User: My target is an S1 motif domain-containing protein: MTKANFVFLNADDKSIQMYFEVEKEIVEVKWGNPDYIADHLAQFGVKNADELSDKLTKLGAVEIYEFSRKTKEGKQISGWSVDKPFPEASKPEKGIIAGKIVEVVTNDFKVAVLVELKDKSVFTVVRGFSVYDPKNKKMYPMAHKRKALLAAFNIKDFSELKKGDDITFIRQQAGENYYYVPELG

The starting design is an 88-residue minibinder: SDLEQRLVDFMNEFAKFLNKNGISSEDIQHIFLKYIMTGNSEEFFKQFDKKYKEYKELLEKKNPSKVKDLEKLKKEFEKLKKEIRKSQ

Here is the predicted structure of the unmutated complex.
Amino acid sequence: MTKANFVFLNADDKSIQMYFEVEKEIVEVKWGNPDYIADHLAQFGVKNADELSDKLTKLGAVEIYEFSRKTKEGKQISGWSVDKPFPEASKPEKGIIAGKIVEVVTNDFKVAVLVELKDKSVFTVVRGFSVYDPKNKKMYPMAHKRKALLAAFNIKDFSELKKGDDITFIRQQAGENYYYVPELG
Amino acid sequence: SDLEQRLVDFMNEFAKFLNKNGISSEDIQHIFLKYIMTGNSEEFFKQFDKKYKEYKELLEKKNPSKVKDLEKLKKEFEKLKKEIRKSQ
Repeated sequence: MTKANFVFLNADDKSIQMYFEVEKEIVEVKWGNPDYIADHLAQFGVKNADELSDKLTKLGAVEIYEFSRKTKEGKQISGWSVDKPFPEASKPEKGIIAGKIVEVVTNDFKVAVLVELKDKSVFTVVRGFSVYDPKNKKMYPMAHKRKALLAAFNIKDFSELKKGDDITFIRQQAGENYYYVPELG
Repeated sequence: SDLEQRLVDFMNEFAKFLNKNGISSEDIQHIFLKYIMTGNSEEFFKQFDKKYKEYKELLEKKNPSKVKDLEKLKKEFEKLKKEIRKSQ
């Protein structure tokens, strides 16, 4: 998988072509089968190409996947996809974390959510809402970042996240780093 | 920070390893949670080393062939520990 910045898309009644920047090069992700376009749009939670463009712009950096496969005739083809390689070999282990909340703790700088996954492992998600001042070596809480994170969780306070609640996180990349964001229900 | 996220990723990998081998990961993630909230890295290192010894004894009984994998994870942790100490 590769982090890529969305640039723009083109669409007609047969296809949607999305263009991403990867390491200063433009790559194309094409949904070229009209039978599946509605399904692709629905998986992104959008109704049409305009909403898809708006959503991709809002996400910024998007994970895209290079693929290579052989046709029944043995011809090698390759390209880029916004979907993880399907089917059995594809694992969303880095992209989706879903389970039940074990504990939620917060302070002035961050929130941590412990999630029990289906395999019974306990997964830790940490999100920060602070800025570091390197000259004074001091962390400062950032109310605007905290408010934005609460909006991303669709809650008014972290106390609304209760032990035993179902929760899902989606992995996102920002530059060279990644983080987990809640998936709105 | 990048270093904090690398430590989070390590702890999640470590937790998954434990569960694959029939060892609960809840305790070590709670210990990590205290570090995340307090910033007390030396207490975290102490408690991690204590739990690591317990996990190694359990693994030697349950799946001795996996002990080398656990030791490899410990080495990764020691590298992260050194980086965290340097950043302080």

How does it sit on the target?

Reply: Its first two helices lie against the target's strands. On helix 1, E4 forms a salt bridge with target K110, V8 touches target V126, and N12 and N19 hydrogen-bond to the target backbone. On helix 2, S25, Q29 and H30 make further hydrogen bonds, while F32, L33, I36 and M37 cover a patch that includes target V105, A112, L114, T124 and V126.

All structures and outcomes here are computed predictions, not measurements. Each design is compared with the reference, meaning the best one so far, initially the starting design.

User: Tell me whether the binder's Q29Y variant gains or loses affinity for the target.

Reply: It loses a great deal of predicted affinity. On helix 2, glutamine hydrogen-bonds to target T124 and the backbone of V122. Tyrosine rests against target L114 and V122 without those bonds, and binder S25, E26 and H30 lose contacts too. The ring is probably too bulky for this spot.

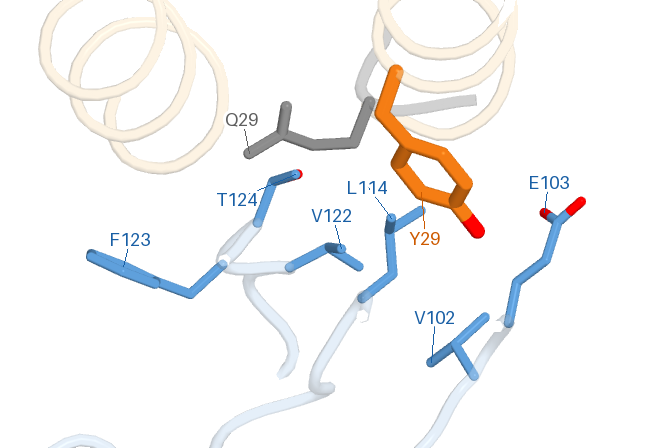
Q29Y is shown near target L114, V122 and T124, with the old side chain gray, the new one orange and target residues blue. These views use one predicted model apiece and draw its polar contacts as dashes; the discussion ignores those that don't recur across predictions.

User: Before I put I36K on the order sheet, does it hurt binding?

Reply: Yes, predicted binding suffers badly. The helix 2 isoleucine lies against target K110 and V126, whereas the lysine variant cannot be placed reliably on the target. Plausibly, it gives up a hydrophobic contact while bringing a positive charge next to another lysine.

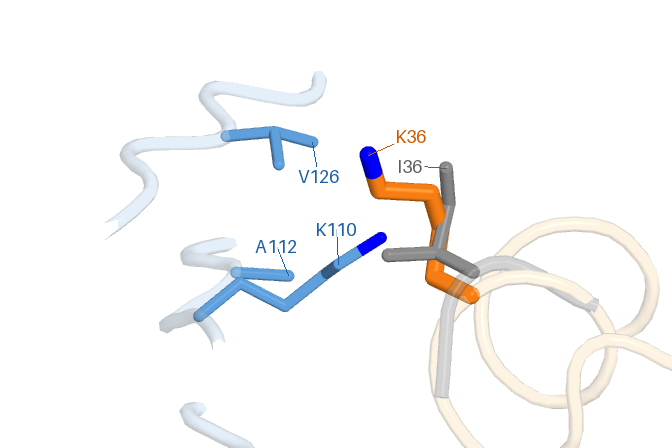
I36K is shown near target K110, A112 and V126, with the variant laid onto the earlier design's pose.

User: Does M37Q leave binding better or worse than the reference?

Reply: Neither; predicted binding looks about equal. The helix 2 methionine touches target V105, T106, K110, V111 and A112. Glutamine retains only V105 from that set, but the backbone hydrogen bond to target N107 survives. Contacts elsewhere are both gained and lost, which may even out. M37 stays.

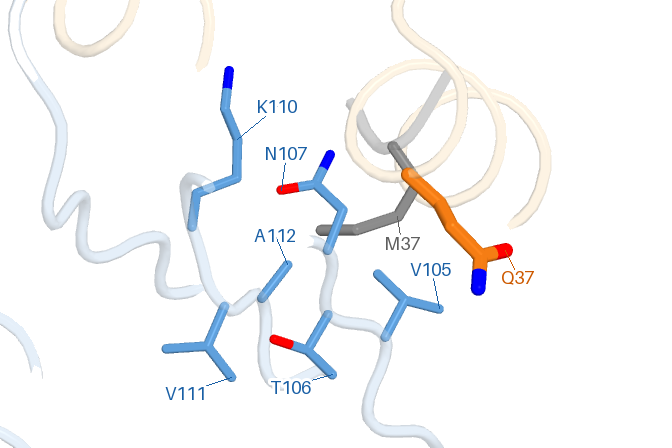
M37Q is shown with target V105, T106, N107 and K110.

User: Is the interaction likely to be reinforced by Q29A?

Reply: No, it is predicted to stay much as it is. Alanine still touches target V122 but gives up glutamine's hydrogen bonds. Those bonds may bring little net benefit, since polar groups must shed water to form them. This suggests that tyrosine's trouble is its bulk. The reference keeps Q29.

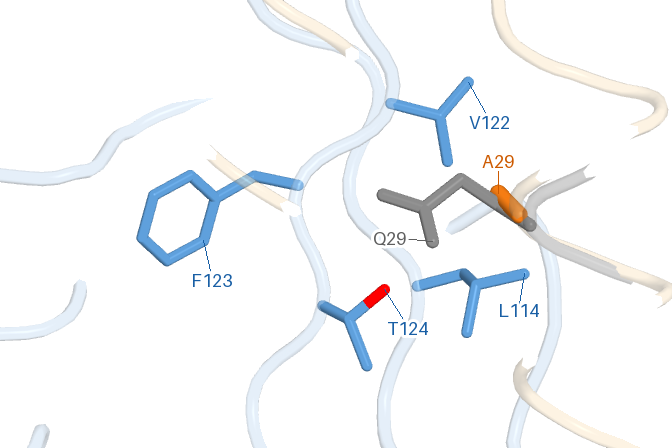
Q29A is shown beside target L114, V122 and T124.

User: Predict the direction in which K16N shifts affinity.

Reply: Downward; affinity is expected to drop. On helix 1, lysine only grazes target D119 and S121. Asparagine settles against target S121 and V122 and bonds to the latter's backbone, but the binder shifts, and its N19 and S25 lose their hydrogen bonds to the target backbone. The new contact seems to cost more than it brings.

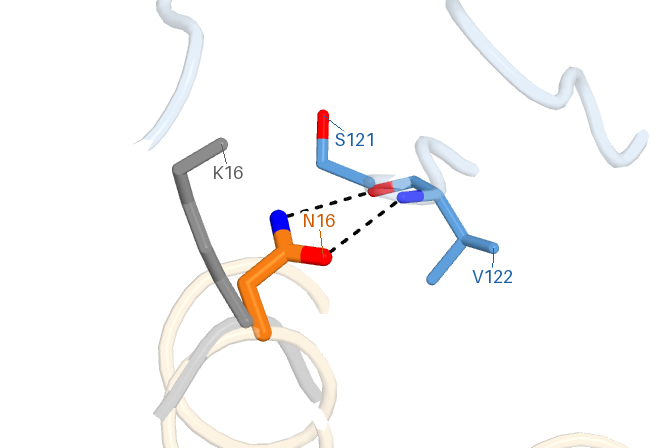
K16N is shown near target S121 and V122, with the old binder laid onto the new pose.

User: What's the likely effect of L33M?

Reply: A predicted loss in binding. Both side chains reach from helix 2 to target E103, V105, A112 and L114, so the contacts don't explain it. The more flexible methionine may cost more to hold still.

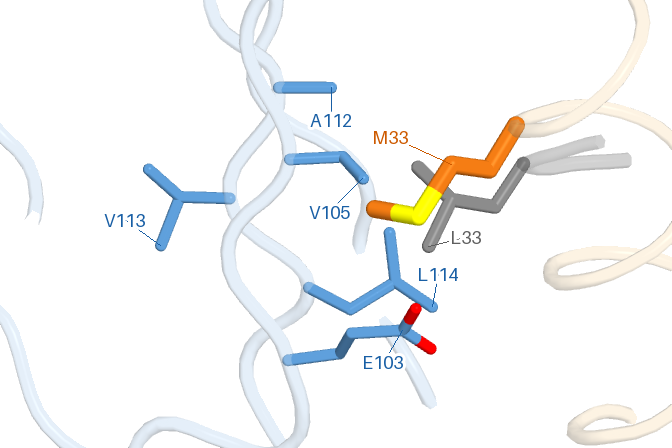
L33M is shown against target E103, V105, A112 and L114.

User: Tell me whether the Q29M variant gains or loses affinity.

Reply: It is predicted to lose affinity. Methionine keeps the contact with target V122 but lacks glutamine's hydrogen bonds, and binder F32 comes away from target T124. Since alanine is tolerated, the likely problem is a long side chain that takes up room without satisfying nearby polar groups.

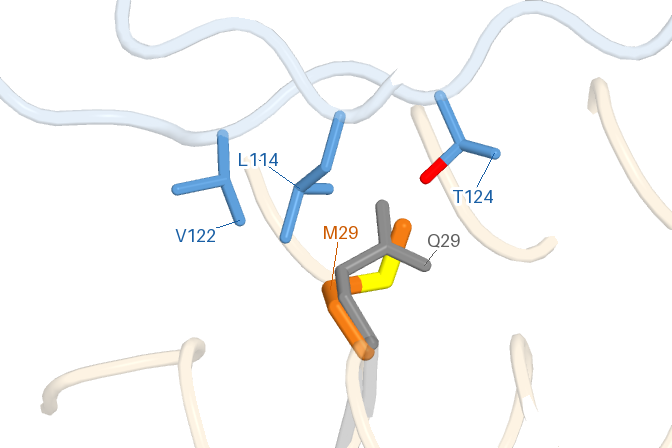
Q29M is shown near target L114, V122 and T124, with the old binder laid onto the new pose.

User: Before I order F32L+I36L, does it hurt binding?

Reply: No, it is predicted to help, and this design becomes the reference. On helix 2, L32 touches target T124 as phenylalanine does. L36 keeps isoleucine's contact with target V126 and trades packing against target K110 for a backbone hydrogen bond to it. Binder V8 gains target T124, while binder M37 loses target A112. The leucines may seat the helices better, though neither can be credited alone.

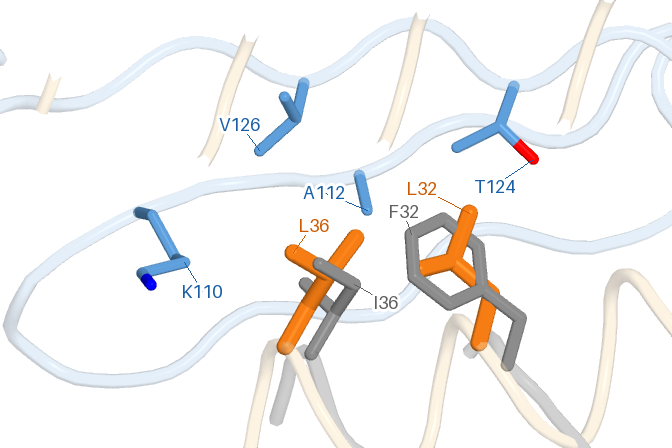
F32L+I36L is shown with target K110, A112, T124 and V126.

User: Does M37L leave binding better or worse than this reference?

Reply: Worse, by prediction. Leucine keeps methionine's contacts with target V105, T106 and N107, including the backbone hydrogen bond, but no longer reaches target K110. Binder N19 also loses its bond to target K120. As unbranched glutamine is tolerated in the starting design, leucine's branched shape may be the poorer fit.

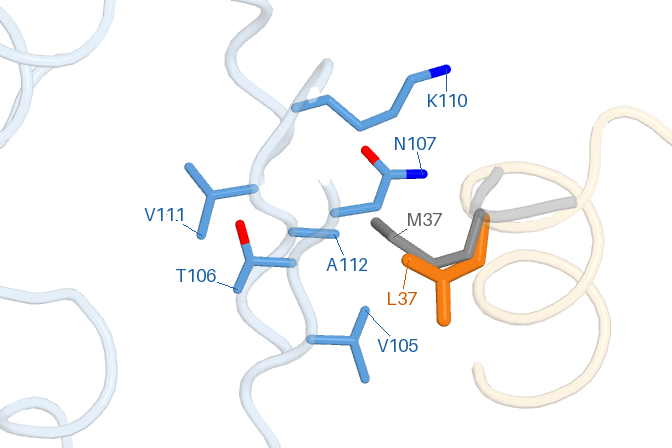
M37L is shown with target V105, T106, N107 and K110.

User: Is the interaction likely to be reinforced by V67I?

Reply: No, the modelled interaction is essentially unchanged. This position is on helix 4, where neither valine nor isoleucine makes lasting contact with the target. The mutation is not kept.

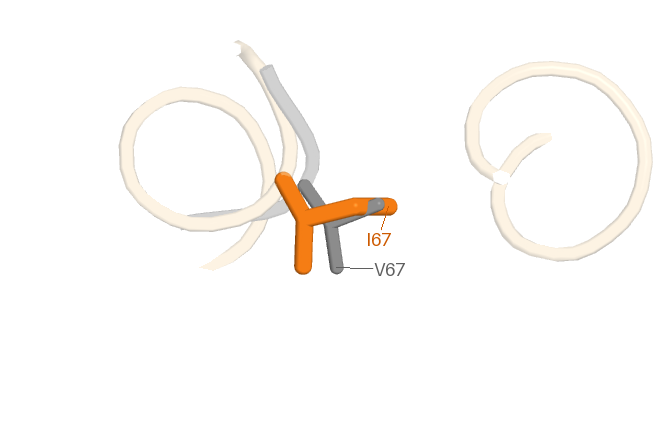
V67I is shown with no target residue close enough to be drawn.

User: Which way does Q5A+Q29R shift affinity?

Reply: Sharply downward, according to the prediction. On helix 1, Q5 only brushes target V126 and Y178, and alanine brushes just the latter. R29 still touches target V122 but loses glutamine's hydrogen bonds and its contact with target L114. The binder shifts: its R6 reaches target N177, but its N19 and S25 lose their bonds to the target backbone. Arginine fits the pattern of long replacements faring poorly at 29, although Q5A may contribute.

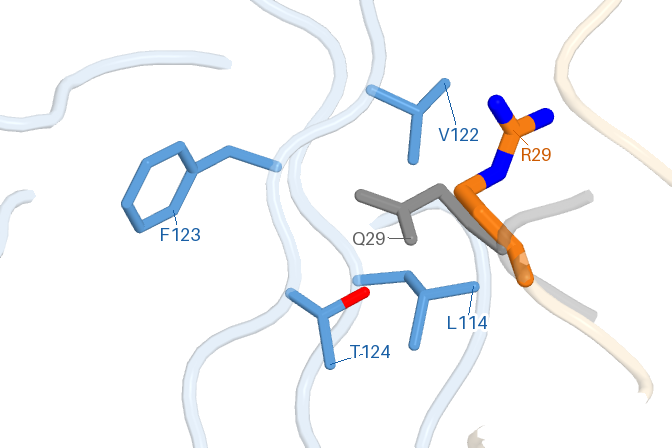
Q29R is shown near target L114, V122 and T124.

User: What's the likely effect of N19H?

Reply: A predicted gain in binding, so H19 joins the leucines in the reference. The helix 1 asparagine bonds to the backbone of target K120 and touches S121. Histidine bonds instead to the backbone of target D119, in a loop, and lies against D119, K120 and S121. Its broader, still polar ring apparently outweighs the loss of binder S25 and E26 contacts with target V122.

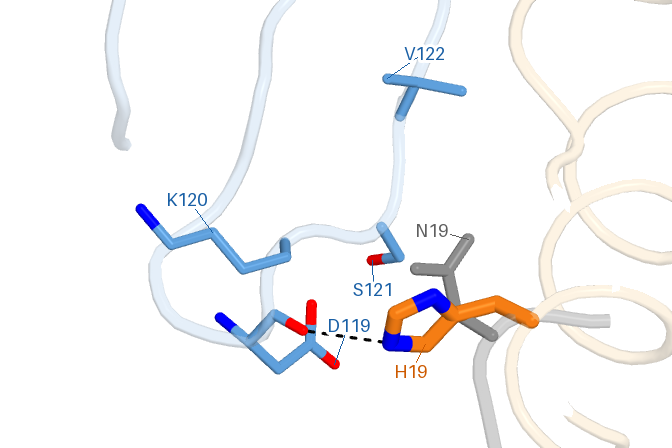
N19H is shown beside target D119, K120 and S121.

User: Does the D9N variant gain or lose affinity?

Reply: It gains predicted affinity and becomes the reference. On helix 1, aspartate has no stable target contact. Asparagine hydrogen-bonds to target N177 and the backbone of Y178, and rests against that tyrosine. Nearby, binder D2 gains a backbone hydrogen bond to target N177, and binder Q5 meets target N177 and Y179. Replacing a charge with an amide that can donate hydrogen bonds probably lets this end of the helix settle onto the strand.

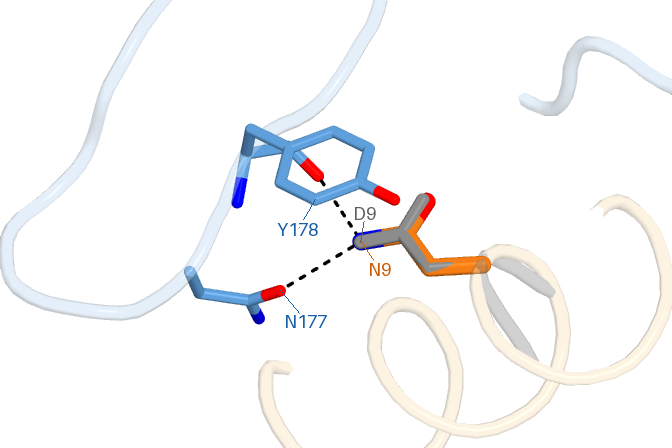
D9N is shown near target N177 and Y178, with the old binder laid onto the new pose.

User: Before S25A+S65K goes on the order sheet, does it hurt binding?

Reply: No, it is predicted to be essentially neutral. By now S25 on helix 2 only skims target V122, as does alanine, and position 65 on helix 4 has no persistent contact either way. Binder H30 gains packing against target E103, while binder Q29 loses its bond to the target V122 backbone, perhaps an even trade. Neither mutation is kept.

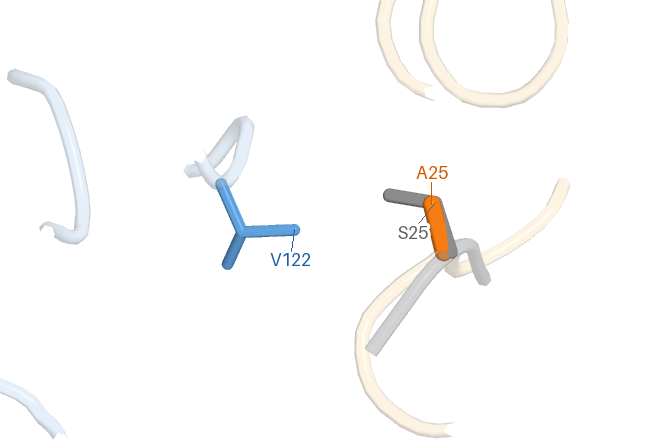
S25A is shown beside target V122.

User: Does L32Y leave binding better or worse than the reference?

Reply: Predicted binding is worse. Tyrosine touches target T124 just as leucine does, but binder L36 reverts from a backbone hydrogen bond with target K110 to simple packing. That bond is also absent in the starting design with F32, so an aromatic ring here may keep helix 2 from seating as closely.

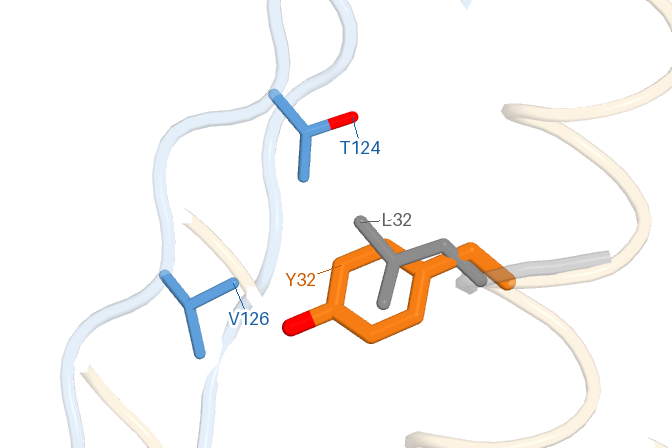
L32Y is shown with target T124 and V126.

User: Is the interaction likely to be reinforced by N12I?

Reply: No, it is expected to be severely undermined. On helix 1, asparagine touches target F123 and bonds to the backbone of T124. Isoleucine contacts target F123 and Y180, but its side chain cannot hydrogen-bond. Despite some new contacts elsewhere, binder Q29 and M37 also lose hydrogen bonds. Added hydrophobic contact seems a poor substitute for a polar partner to the target backbone.

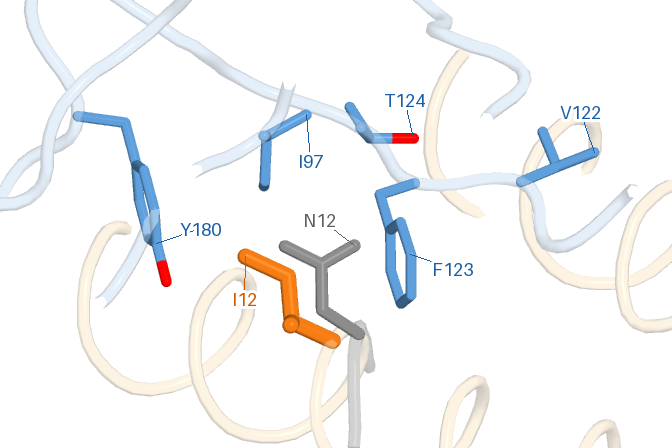
N12I is shown near target F123, T124 and Y180.

User: Predict the direction in which N12D+E13L shifts affinity.

Reply: Downward; predicted affinity drops steeply. D12 keeps asparagine's contact with target F123 and a bond to the T124 backbone, and adds packing against T124. Next door, E13 only grazes target Y178, and leucine makes no lasting contact. These changes don't explain so large a loss. Partly burying a negative charge at 12 could, but the mutations are not tested separately.

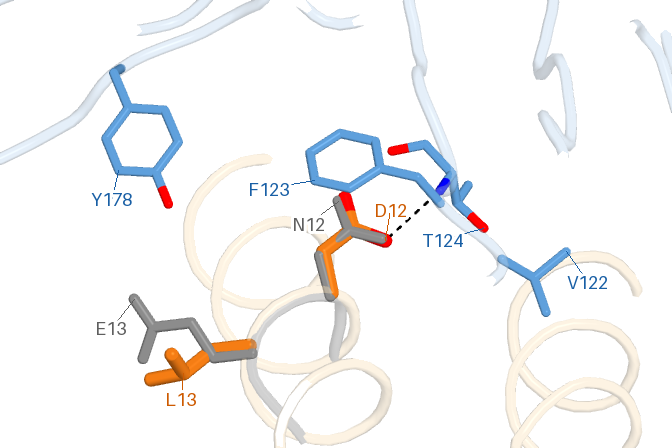
N12D+E13L is shown with target F123, T124 and Y178.

User: Which design comes out best overall?

Reply: The one carrying D9N+N19H+F32L+I36L, which is predicted to bind far better than the starting design and has a confidently modelled interface.

Its sequence is: SDLEQRLVNFMNEFAKFLHKNGISSEDIQHILLKYLMTGNSEEFFKQFDKKYKEYKELLEKKNPSKVKDLEKLKKEFEKLKKEIRKSQ

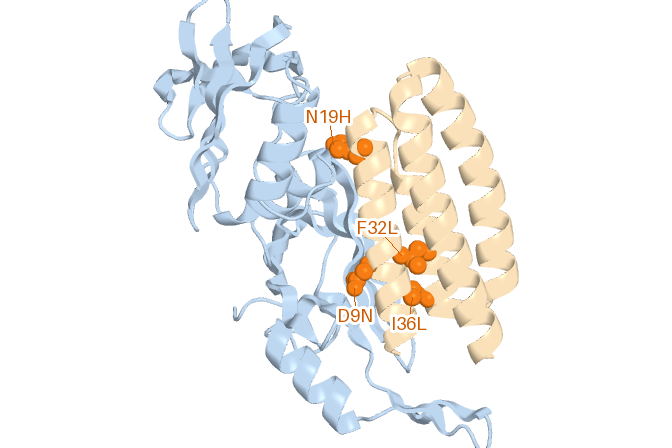
The final complex is shown with the target pale blue, the binder pale orange and the side chains that differ from the start as orange spheres.

User: What does this target want from a binder?

Reply: The predictions favor neutral hydrogen-bonding side chains along binder helix 1: asparagine at 9 for target N177 and Y178, asparagine at 12 for the target T124 backbone, and histidine at 19 for target D119 through S121.

On helix 2, they favor aliphatic side chains of particular shapes. Leucines at 32 and 36, favored as a pair, meet target T124, V126 and K110. Leucine at 33 covers target V105 and L114, and methionine at 37 reaches target V105 through N107 and K110. Position 29 suits glutamine. In the starting design, alanine at 29 or glutamine at 37 does about as well.

They disfavor tyrosine or methionine at 29, lysine at 36, isoleucine at 12 and tyrosine at 32, as well as K16N and the seemingly mild L33M and M37L. Arginine at 29 and aspartate at 12 are suspect, though each appears only alongside another mutation. Throughout, a new contact has to be weighed against what it displaces elsewhere in the interface.